# Shaping a minibinder against an anti-sigma factor antagonist

The target is an anti-sigma factor antagonist from Actinomadura, or possibly one domain of it. The site is a mostly helical surface where hydrophobic side chains lie among threonines and positively charged residues.

Target sequence: MRAARHGDWTVLQVAGDLDLATVQTLEQELVRAAATGTQVALELSRLAFMDSSGLNVVIRWWKRLHAGGGQLMLVNPSKRVTLLLTTTGLDRFIPVRSTLPVIPTDASTEGGGASSDMSGTGGSVLREDGEREVR

Starting binder, 70 residues: DDRSKYLYLLKKLMKSDDREEVIKAAEELIEFVKEEIKKIGGGDDESRERREILKAIADAFQGFIEDWKN

Structure prediction before any mutation:
């Protein structure tokens, strides 16, 4: 498992299997990541397998970081992990990306839910000016 | 309907800081998942995989209950 900093994000690269035998290692790295920042990304491109123990840890740490004003996101999950997330509905809460979010190669700002004012350019209020115009 | 109740319970599990609310939500979510497993009949590989995914989900929710009962 590797940890790296990307802007305000701590990126943990998870490899192999995430199950009862291995989740403790991930939790130790999450504790370290949370001590240095509030934004953590799990890079999952090398994760071959995740069972219920792995899913439980992901949920618990999303809740912990969210309660502390931070964020947990998942990057490049496998088809199995994606199926777990979509079947539970957890993709409604846990951001899932195909690339690391802190690489500043994109001009558009992608705050996700982190800033509720991201739509503030004309859209932070009701959109009455746009609605009325059509009909 | 059942989808709306499921999503309400999931939101409670994810966002509540009340231990009893989280446990109760997990218990009810597990029951929803167990009912979905029962609806998947068949011994073909696709049905087995679907039931395996749902079982993993139910077991993950069960972890919240076990942490709080002691």
């Amino acid at each position: 498992m590797r940890a790296a900093r990307h802007g305000d994000w701590t990126v943990l690269q998870v490899a192999g299997d995430l199950d009862l035998a291995t989740v403790q290692t991930l939790e130790q790295e999450l504790v370290r990541a949370a001590a240095t920042g509030t934004q953590v990304a799990l890079e999952l491109s090398r994760l071959a397998f995740m069972d219920s123990s792995g899913l439980n840890v992901v949920i618990r740490w999303w809740k912990r970081l969210h309660a502390g004003g931070g964020q947990l996101m998942l990057v490049n999950p496998s088809k199995r992990v994606t199926l777990l997330l979509t079947t539970t509905g957890l993709d409604r809460f846990i951001p899932v990306r195909s690339t690391l979010p802190v690489i500043p190669t994109d001009a558009s700002t992608e705050g996700g839910g982190a800033s509720s004012d991201m739509s503030g350019t004309g859209g932070s209020v009701l959109r009455e000016d746009g609605e009325r115009e059509v009909r | 309907d059942d989808r709306s109740k499921y999503l309400y319970l999931l939101k409670k599990l994810m966002k509540s800081d009340d231990r009893e609310e989280v446990i109760k939500a997990a218990e009810e979510l597990i029951e929803f998942v167990k009912e979905e497993i029962k609806k998947i009949g068949g011994g073909d590989d696709e049905s087995r995989e679907r039931r395996e995914i749902l079982k993993a989900i139910a077991d993950a929710f069960q972890g919240f209950i076990e942490d709080w009962k002691n």

All structures and outcomes here are computed predictions, and none has been checked by experiment.

One side of the site is the target helix bearing Ser52, Asn56, Ile59, Arg60, Trp62 and Lys63. The other runs from Arg80 through Thr87 and Thr88 to Phe93. The binder lays its helices 1 and 3 across both. Each round makes one or two replacements in the baseline, the best design so far.

## Around the target's Ile59, Trp62 and Lys63

Round 1 tries Lys15Gln + Ser16Trp, and the variant seems, by prediction, to bind about as strongly as the baseline. At the end of binder helix 1, glutamine rests on target Trp62 and Phe93 just as lysine does. In the loop beyond, tryptophan keeps serine's backbone hydrogen bond to target Lys63, a bond that needs no particular side chain. Neither replacement is kept.

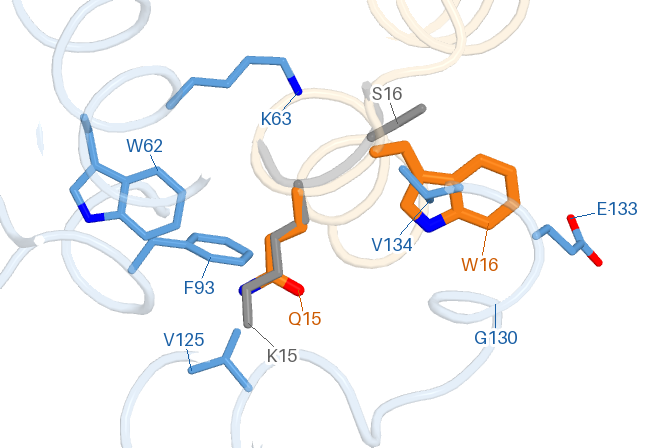
Lys15Gln + Ser16Trp near target Trp62, Lys63 and Phe93, with the old binder laid onto the new pose, old side chains gray, new ones orange and target residues blue. The close-ups each come from a single predicted structure, whose polar contacts are dashed; some don't hold up in repeat predictions, and the text doesn't count them.

Predicted binding after Phe64Ile in round 2: improved, tentatively. On binder helix 3, phenylalanine spreads over target Ile59, Arg60 and Lys63, whereas isoleucine settles on Ile59 alone. A compact aliphatic group may fit that hydrophobic spot more comfortably than a broad ring, even though it touches less. Phe64Ile joins the baseline.

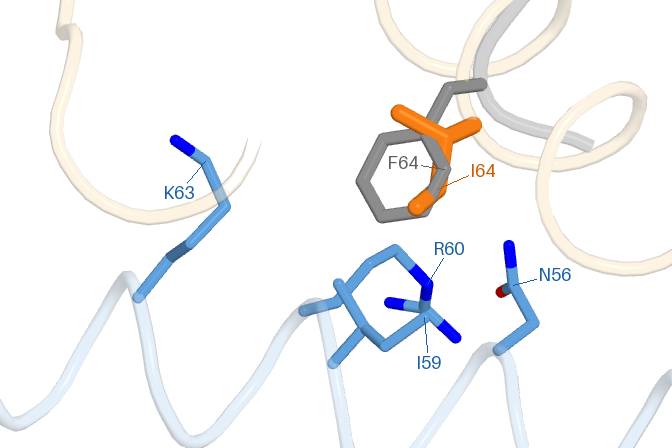
Phe64Ile beside target Asn56, Ile59, Arg60 and Lys63.

## Along binder helix 3

The computed verdict on round 3, Glu49Arg + Ile57Leu, is reduced binding. Binder Glu49 only grazes target Arg80, and the arginine lies against target Leu83 instead. Binder Ile57 covers target Thr87 and Thr88, but leucine, which branches farther from the backbone, reaches only Thr88. The lost contact could be responsible, as could a positive charge near Arg80.

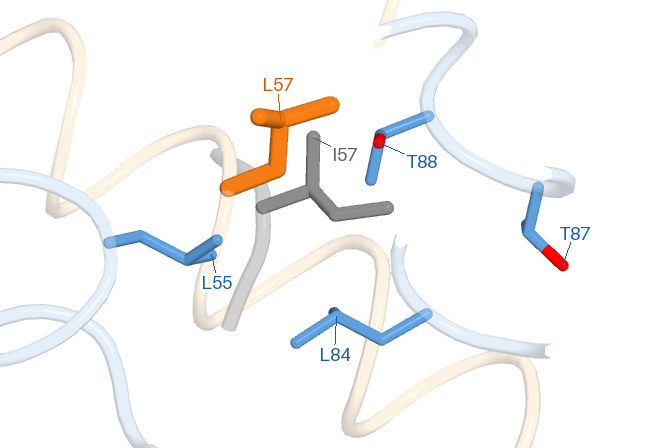
Ile57Leu among target Leu55, Leu84, Thr87 and Thr88.

In round 4, the modelled Glu49Gln variant appears to bind about as well as the baseline. Glutamine gives up the faint touch on target Arg80 and finds no lasting partner, so the negative charge here looks dispensable. The baseline stays.

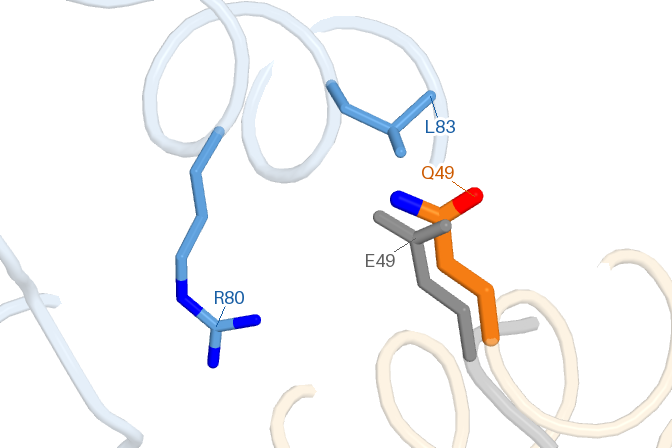
Glu49Gln with target Arg80 and Leu83.

Expected binding after Ile64Val in round 5: about the same, tentatively. Valine is a carbon shorter but still meets target Ile59, although binder Asp67 stops leaning on target Arg60. Either beta-branched hydrophobic residue apparently serves, and isoleucine remains.

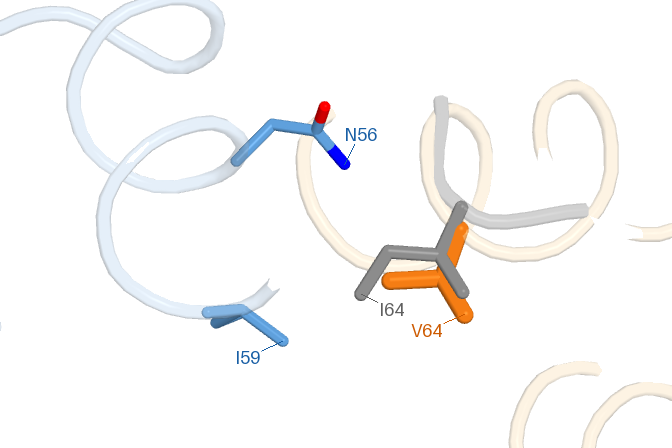
Ile64Val next to target Asn56 and Ile59.

For Asp59Glu, in round 6, the predicted verdict is essentially unchanged binding. The longer acid turns a glancing contact with target Ser52 into a hydrogen bond, while binder Ala60 loses its backbone hydrogen bond to target Asn56. The two may offset each other, and the replacement is not kept.

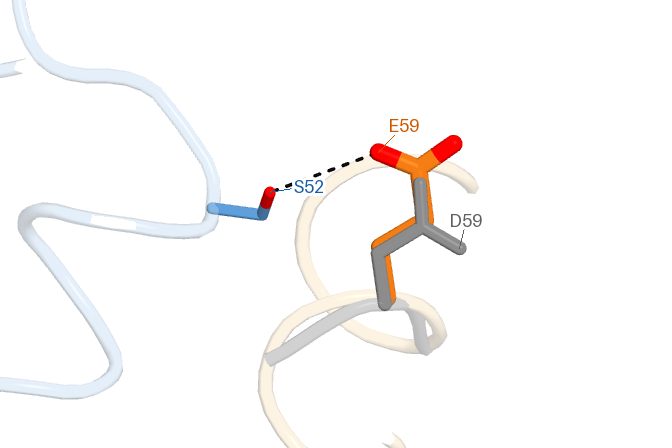
Asp59Glu beside target Ser52.

## Where helices 1 and 3 meet the target

Round 7 brings Lys15Ile, which seems in the prediction to match the baseline's binding. Isoleucine lies against target Trp62 and Phe93, as lysine and glutamine do. These rings probably need only some hydrocarbon from this position, whatever its charge. Lysine stays.

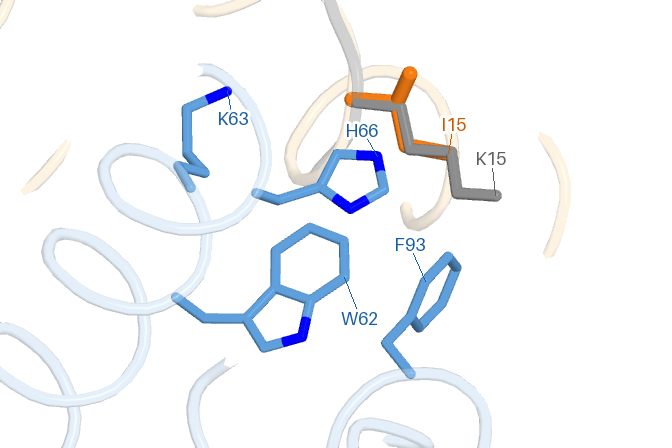
Lys15Ile with target Trp62, Lys63, His66 and Phe93.

Computed binding after Arg3His + Ile57Ser in round 8: reduced, tentatively. On helix 1, binder Arg3 sits near the like charge of target Arg92, and histidine makes no stable contact. Serine at binder position 57 keeps target Thr88 but loses Thr87, which binder Leu54 now touches. Easing a repulsion should do little harm, so the small, polar serine is the likelier cause, though it is not tested alone.

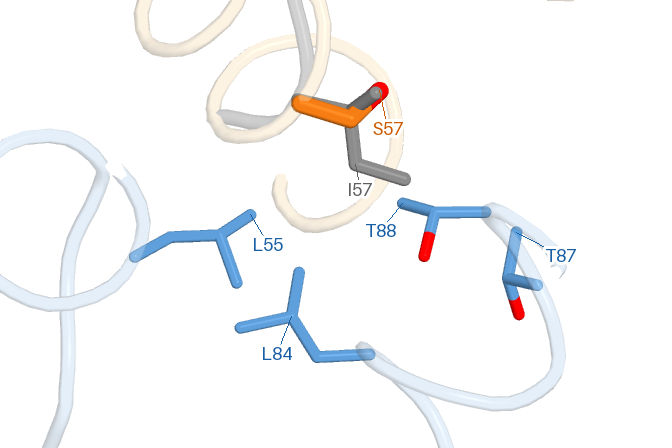
Ile57Ser among target Leu55, Leu84, Thr87 and Thr88.

The verdict on round 9, Arg3His + Ile64Pro, is sharply reduced predicted binding. Histidine just brushes target Arg92, while proline leaves target Ile59 and hardly reaches Asn56. Proline lacks the backbone amide hydrogen that a helix relies on, so it may also distort helix 3. Since round 8 shares Arg3His and suffers less, proline plausibly explains the deeper fall.

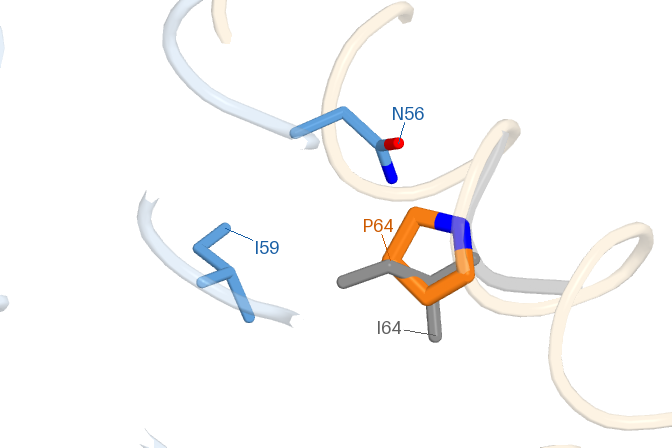
Ile64Pro near target Asn56 and Ile59.

In round 10, the modelled Leu13Tyr variant seems to bind far less strongly than the baseline. Near the end of helix 1, tyrosine keeps leucine's backbone hydrogen bond to target Lys63 and adds contact with target Ile59. Elsewhere, however, binder Met14, Asp67 and Trp68 lose their packing against target Ile94, Arg60 and Lys63, respectively. The bulkier ring may gain its contact by unseating other parts of the interface.

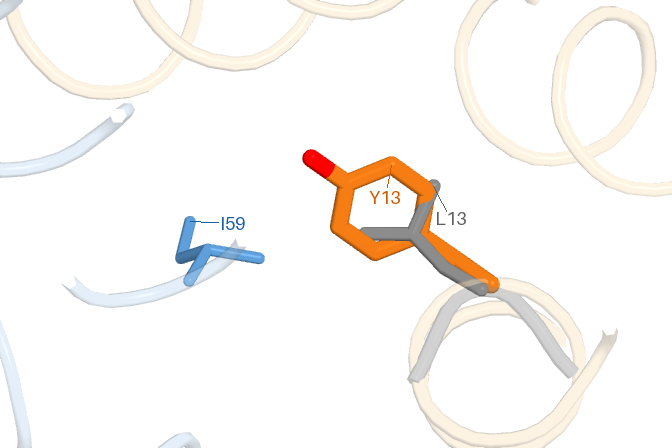
Leu13Tyr beside target Ile59.

Predicted binding after Ala56Leu + Asp59Glu in round 11: unchanged, tentatively. On helix 3, alanine scarcely reaches target Ser52 and Leu84, while leucine presses against target Asp51 and Leu84. Glutamate again forms a hydrogen bond with Ser52. The added contacts bring no clear benefit, for no evident reason, and the baseline stands.

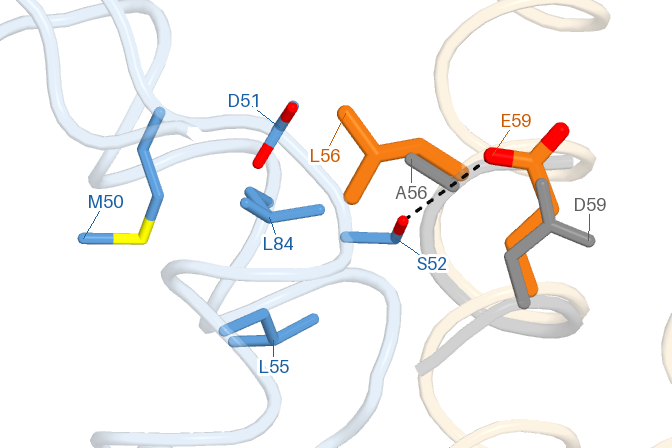
Ala56Leu + Asp59Glu with target Asp51, Ser52, Leu55 and Leu84.

For Leu13Gly + Ile64Lys, in round 12, the computed verdict is greatly reduced binding. The variant cannot be placed reliably on the target, so the fate of the old contacts with target Lys63 and Ile59 is unknown. Glycine may loosen helix 1, and lysine brings a charge to a hydrophobic spot flanked by positive residues. Either could contribute.

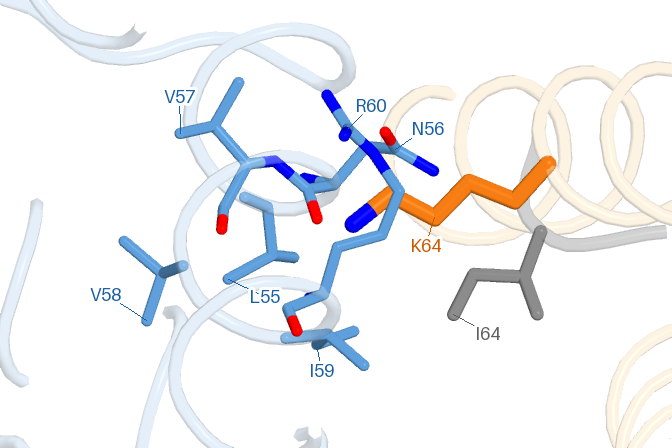
Ile64Lys, with the variant laid onto the earlier design's pose, near target Asn56, Ile59 and Arg60.

Round 13 makes Met14Glu, and predicted binding appears much weaker than the baseline's. From helix 1, methionine nestles among target Trp62, Leu90, Phe93 and Ile94, with a backbone hydrogen bond to Lys63. Glutamate keeps only the two aromatic partners and forms hydrogen bonds with target His66. The whole binder shifts, pulling its Lys15 off those rings and its Ile57 off target Thr87. New polar bonds probably cannot repay the cost of bringing a charge to this oily patch.

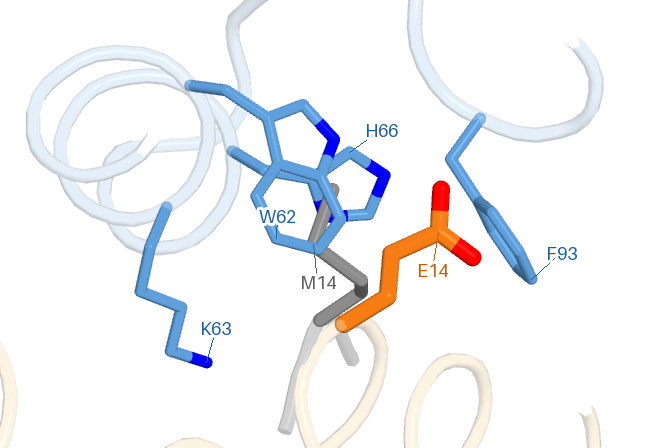
Met14Glu, with the old binder laid onto the new pose, beside target Trp62, Lys63, His66 and Phe93.

Expected binding after Tyr6Asn + Ile57Lys in round 14: much reduced, tentatively. On helix 1, binder Tyr6 lies against target Thr88 and forms a hydrogen bond with its backbone, and the shorter asparagine does neither. Lysine at binder position 57 retains Thr88 but loses target Thr87. Both replacements loosen the hold on the same threonine pair, and their effects cannot be separated.

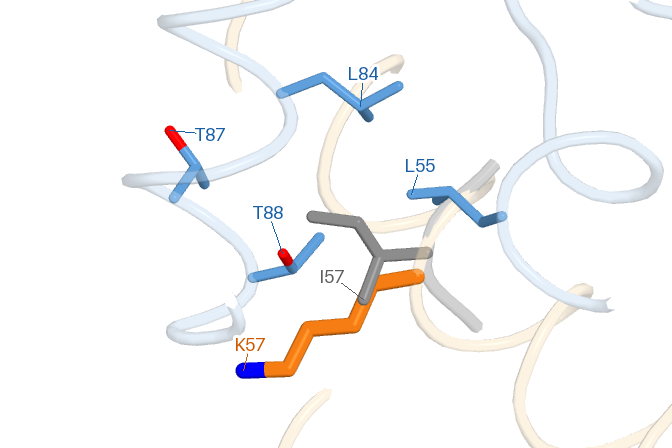
Ile57Lys among target Leu55, Leu84, Thr87 and Thr88.

## The binding face and neighboring helix 2

The predicted verdict on round 15, Leu10Phe + Ala26Gly, is improved binding. On helix 1, leucine touches target Gly89 and Phe93, and phenylalanine extends that reach to Thr88 and Leu90. Binder Arg3 gains hydrogen bonds to the backbone of target Thr86 and Thr87, and binder Phe61 meets Thr88, although some contacts lapse, including binder Met14 with target Ile94.

Binder position 26, on helix 2, has no persistent target contact before or after. The ring's broader coverage is the more visible explanation, but glycine could help by changing how the helices settle together. Both replacements join Phe64Ile in the baseline.

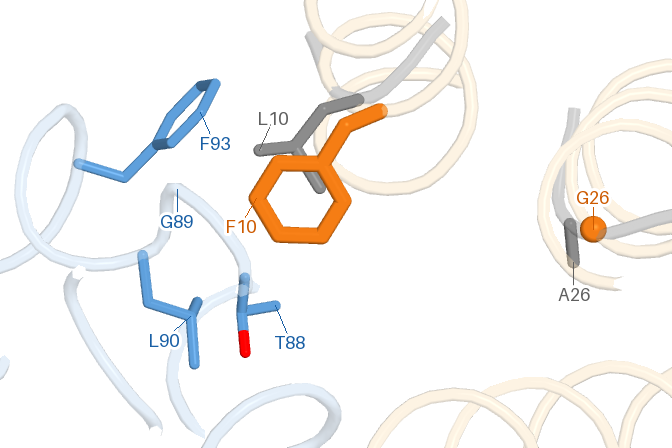
Leu10Phe + Ala26Gly with target Thr88, Gly89, Leu90 and Phe93.

In round 16, the modelled Glu31Ile + Asp67Tyr variant seems to bind about as strongly as this new baseline. Position 31, on binder helix 2, engages the target with neither side chain. On helix 3, tyrosine trades aspartate's salt bridge with target Arg60 for packing against that arginine, perhaps an even exchange. Neither is carried forward.

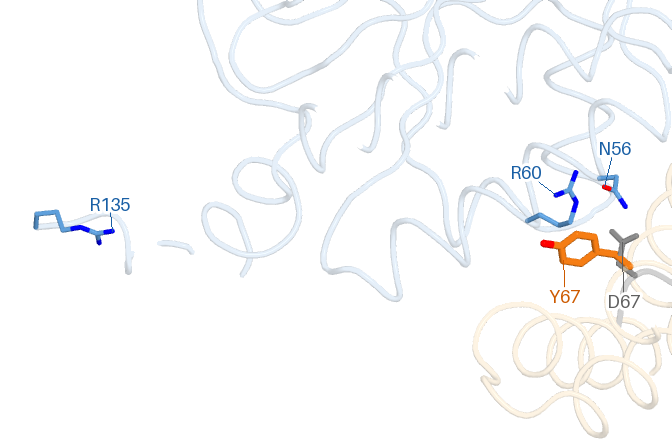
Asp67Tyr near target Asn56 and Arg60.

Computed binding after Ala56Ile + Asp67Tyr in round 17: unchanged, tentatively. Tyrosine makes the same trade at target Arg60. Isoleucine rests on target Asp51, Ser52 and Leu84, a surface that alanine only skims. Binder Ile57 picks up Leu84 too, but binder Phe61 loses target Thr88. Extra bulk at binder position 56 again looks merely tolerated, and the baseline holds.

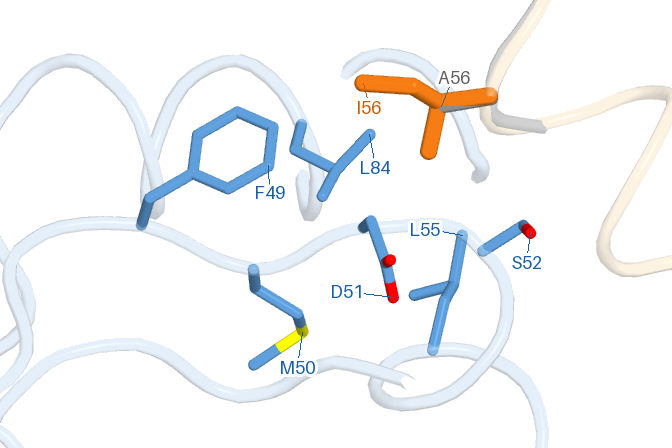
Ala56Ile with target Asp51, Ser52, Leu55 and Leu84.

For Leu7Trp + Met14Ile, in round 18, the verdict is weaker predicted binding. On helix 1, tryptophan keeps leucine's contact with target Arg92 and adds Gly89 and Phe93. Isoleucine holds target Trp62 and Phe93 but loses methionine's reach to Ile59 and Leu90, along with the backbone bond to Lys63. Binder Arg3 also loses its hydrogen bonds. Isoleucine may be too short, or tryptophan may displace its neighbors.

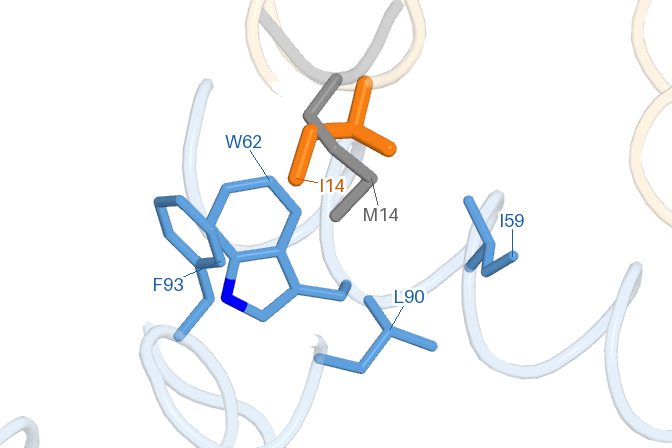
Met14Ile, with the old binder laid onto the new pose, among target Ile59, Trp62, Leu90 and Phe93.

Round 19 tries Val22Leu, which appears, by prediction, to bind much as the baseline does. From helix 2, either side chain only brushes target Lys63. Binder Glu49 gains a salt bridge with target Arg80, while binder Ile64 loses a contact it has by now made with target Arg60. Valine stays.

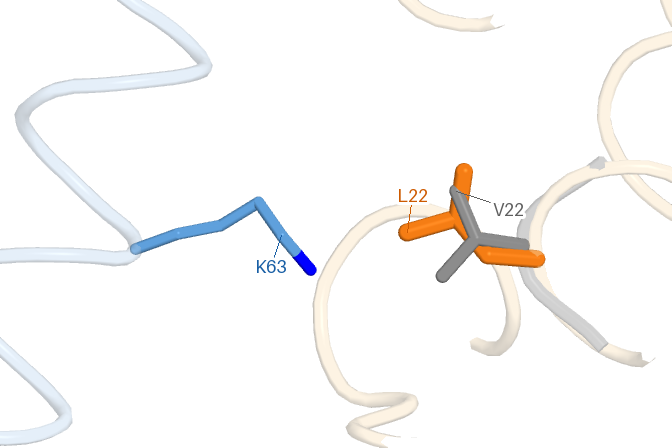
Val22Leu beside target Lys63.

## The interface as a whole

The best design is the one from round 15, carrying Leu10Phe + Ala26Gly + Phe64Ile. It is predicted to bind far better than the start, and its interface is modelled with confidence.

Final binder: DDRSKYLYLFKKLMKSDDREEVIKAGEELIEFVKEEIKKIGGGDDESRERREILKAIADAFQGIIEDWKN

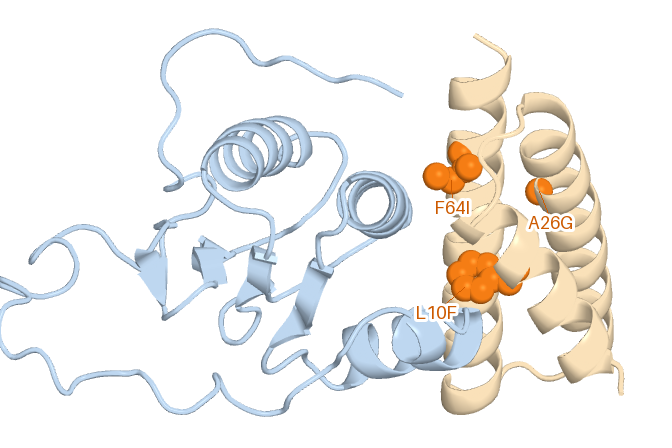
The final complex, with the target pale blue, the binder pale orange and the side chains that differ from the start as orange spheres.

The predictions favor well-fitted hydrophobic side chains on binder helices 1 and 3. Position 14 suits a long, flexible methionine that reaches among target Ile59, Trp62, Leu90 and Phe93. Position 64 suits a compact isoleucine or valine against target Ile59. Phenylalanine at 10, tested only alongside glycine at 26, covers the target surface from Thr88 to Phe93. Binder Tyr6 and Ile57 look worth keeping at the target's Thr87 and Thr88: every variant replacing Ile57 loses that position's Thr87 contact and fares worse, though each carries a second replacement.

Binder positions 15, 16, 22, 31, 56, 59 and 67 accept the replacements tried without clear gain, even where contacts are added. What the predictions disfavor is a negative charge at 14, a bulky tyrosine at 13 and, judging from paired replacements, proline or lysine at 64 and glycine at 13. Above all, they favor keeping the central hydrophobic residues seated together over adding contacts around them.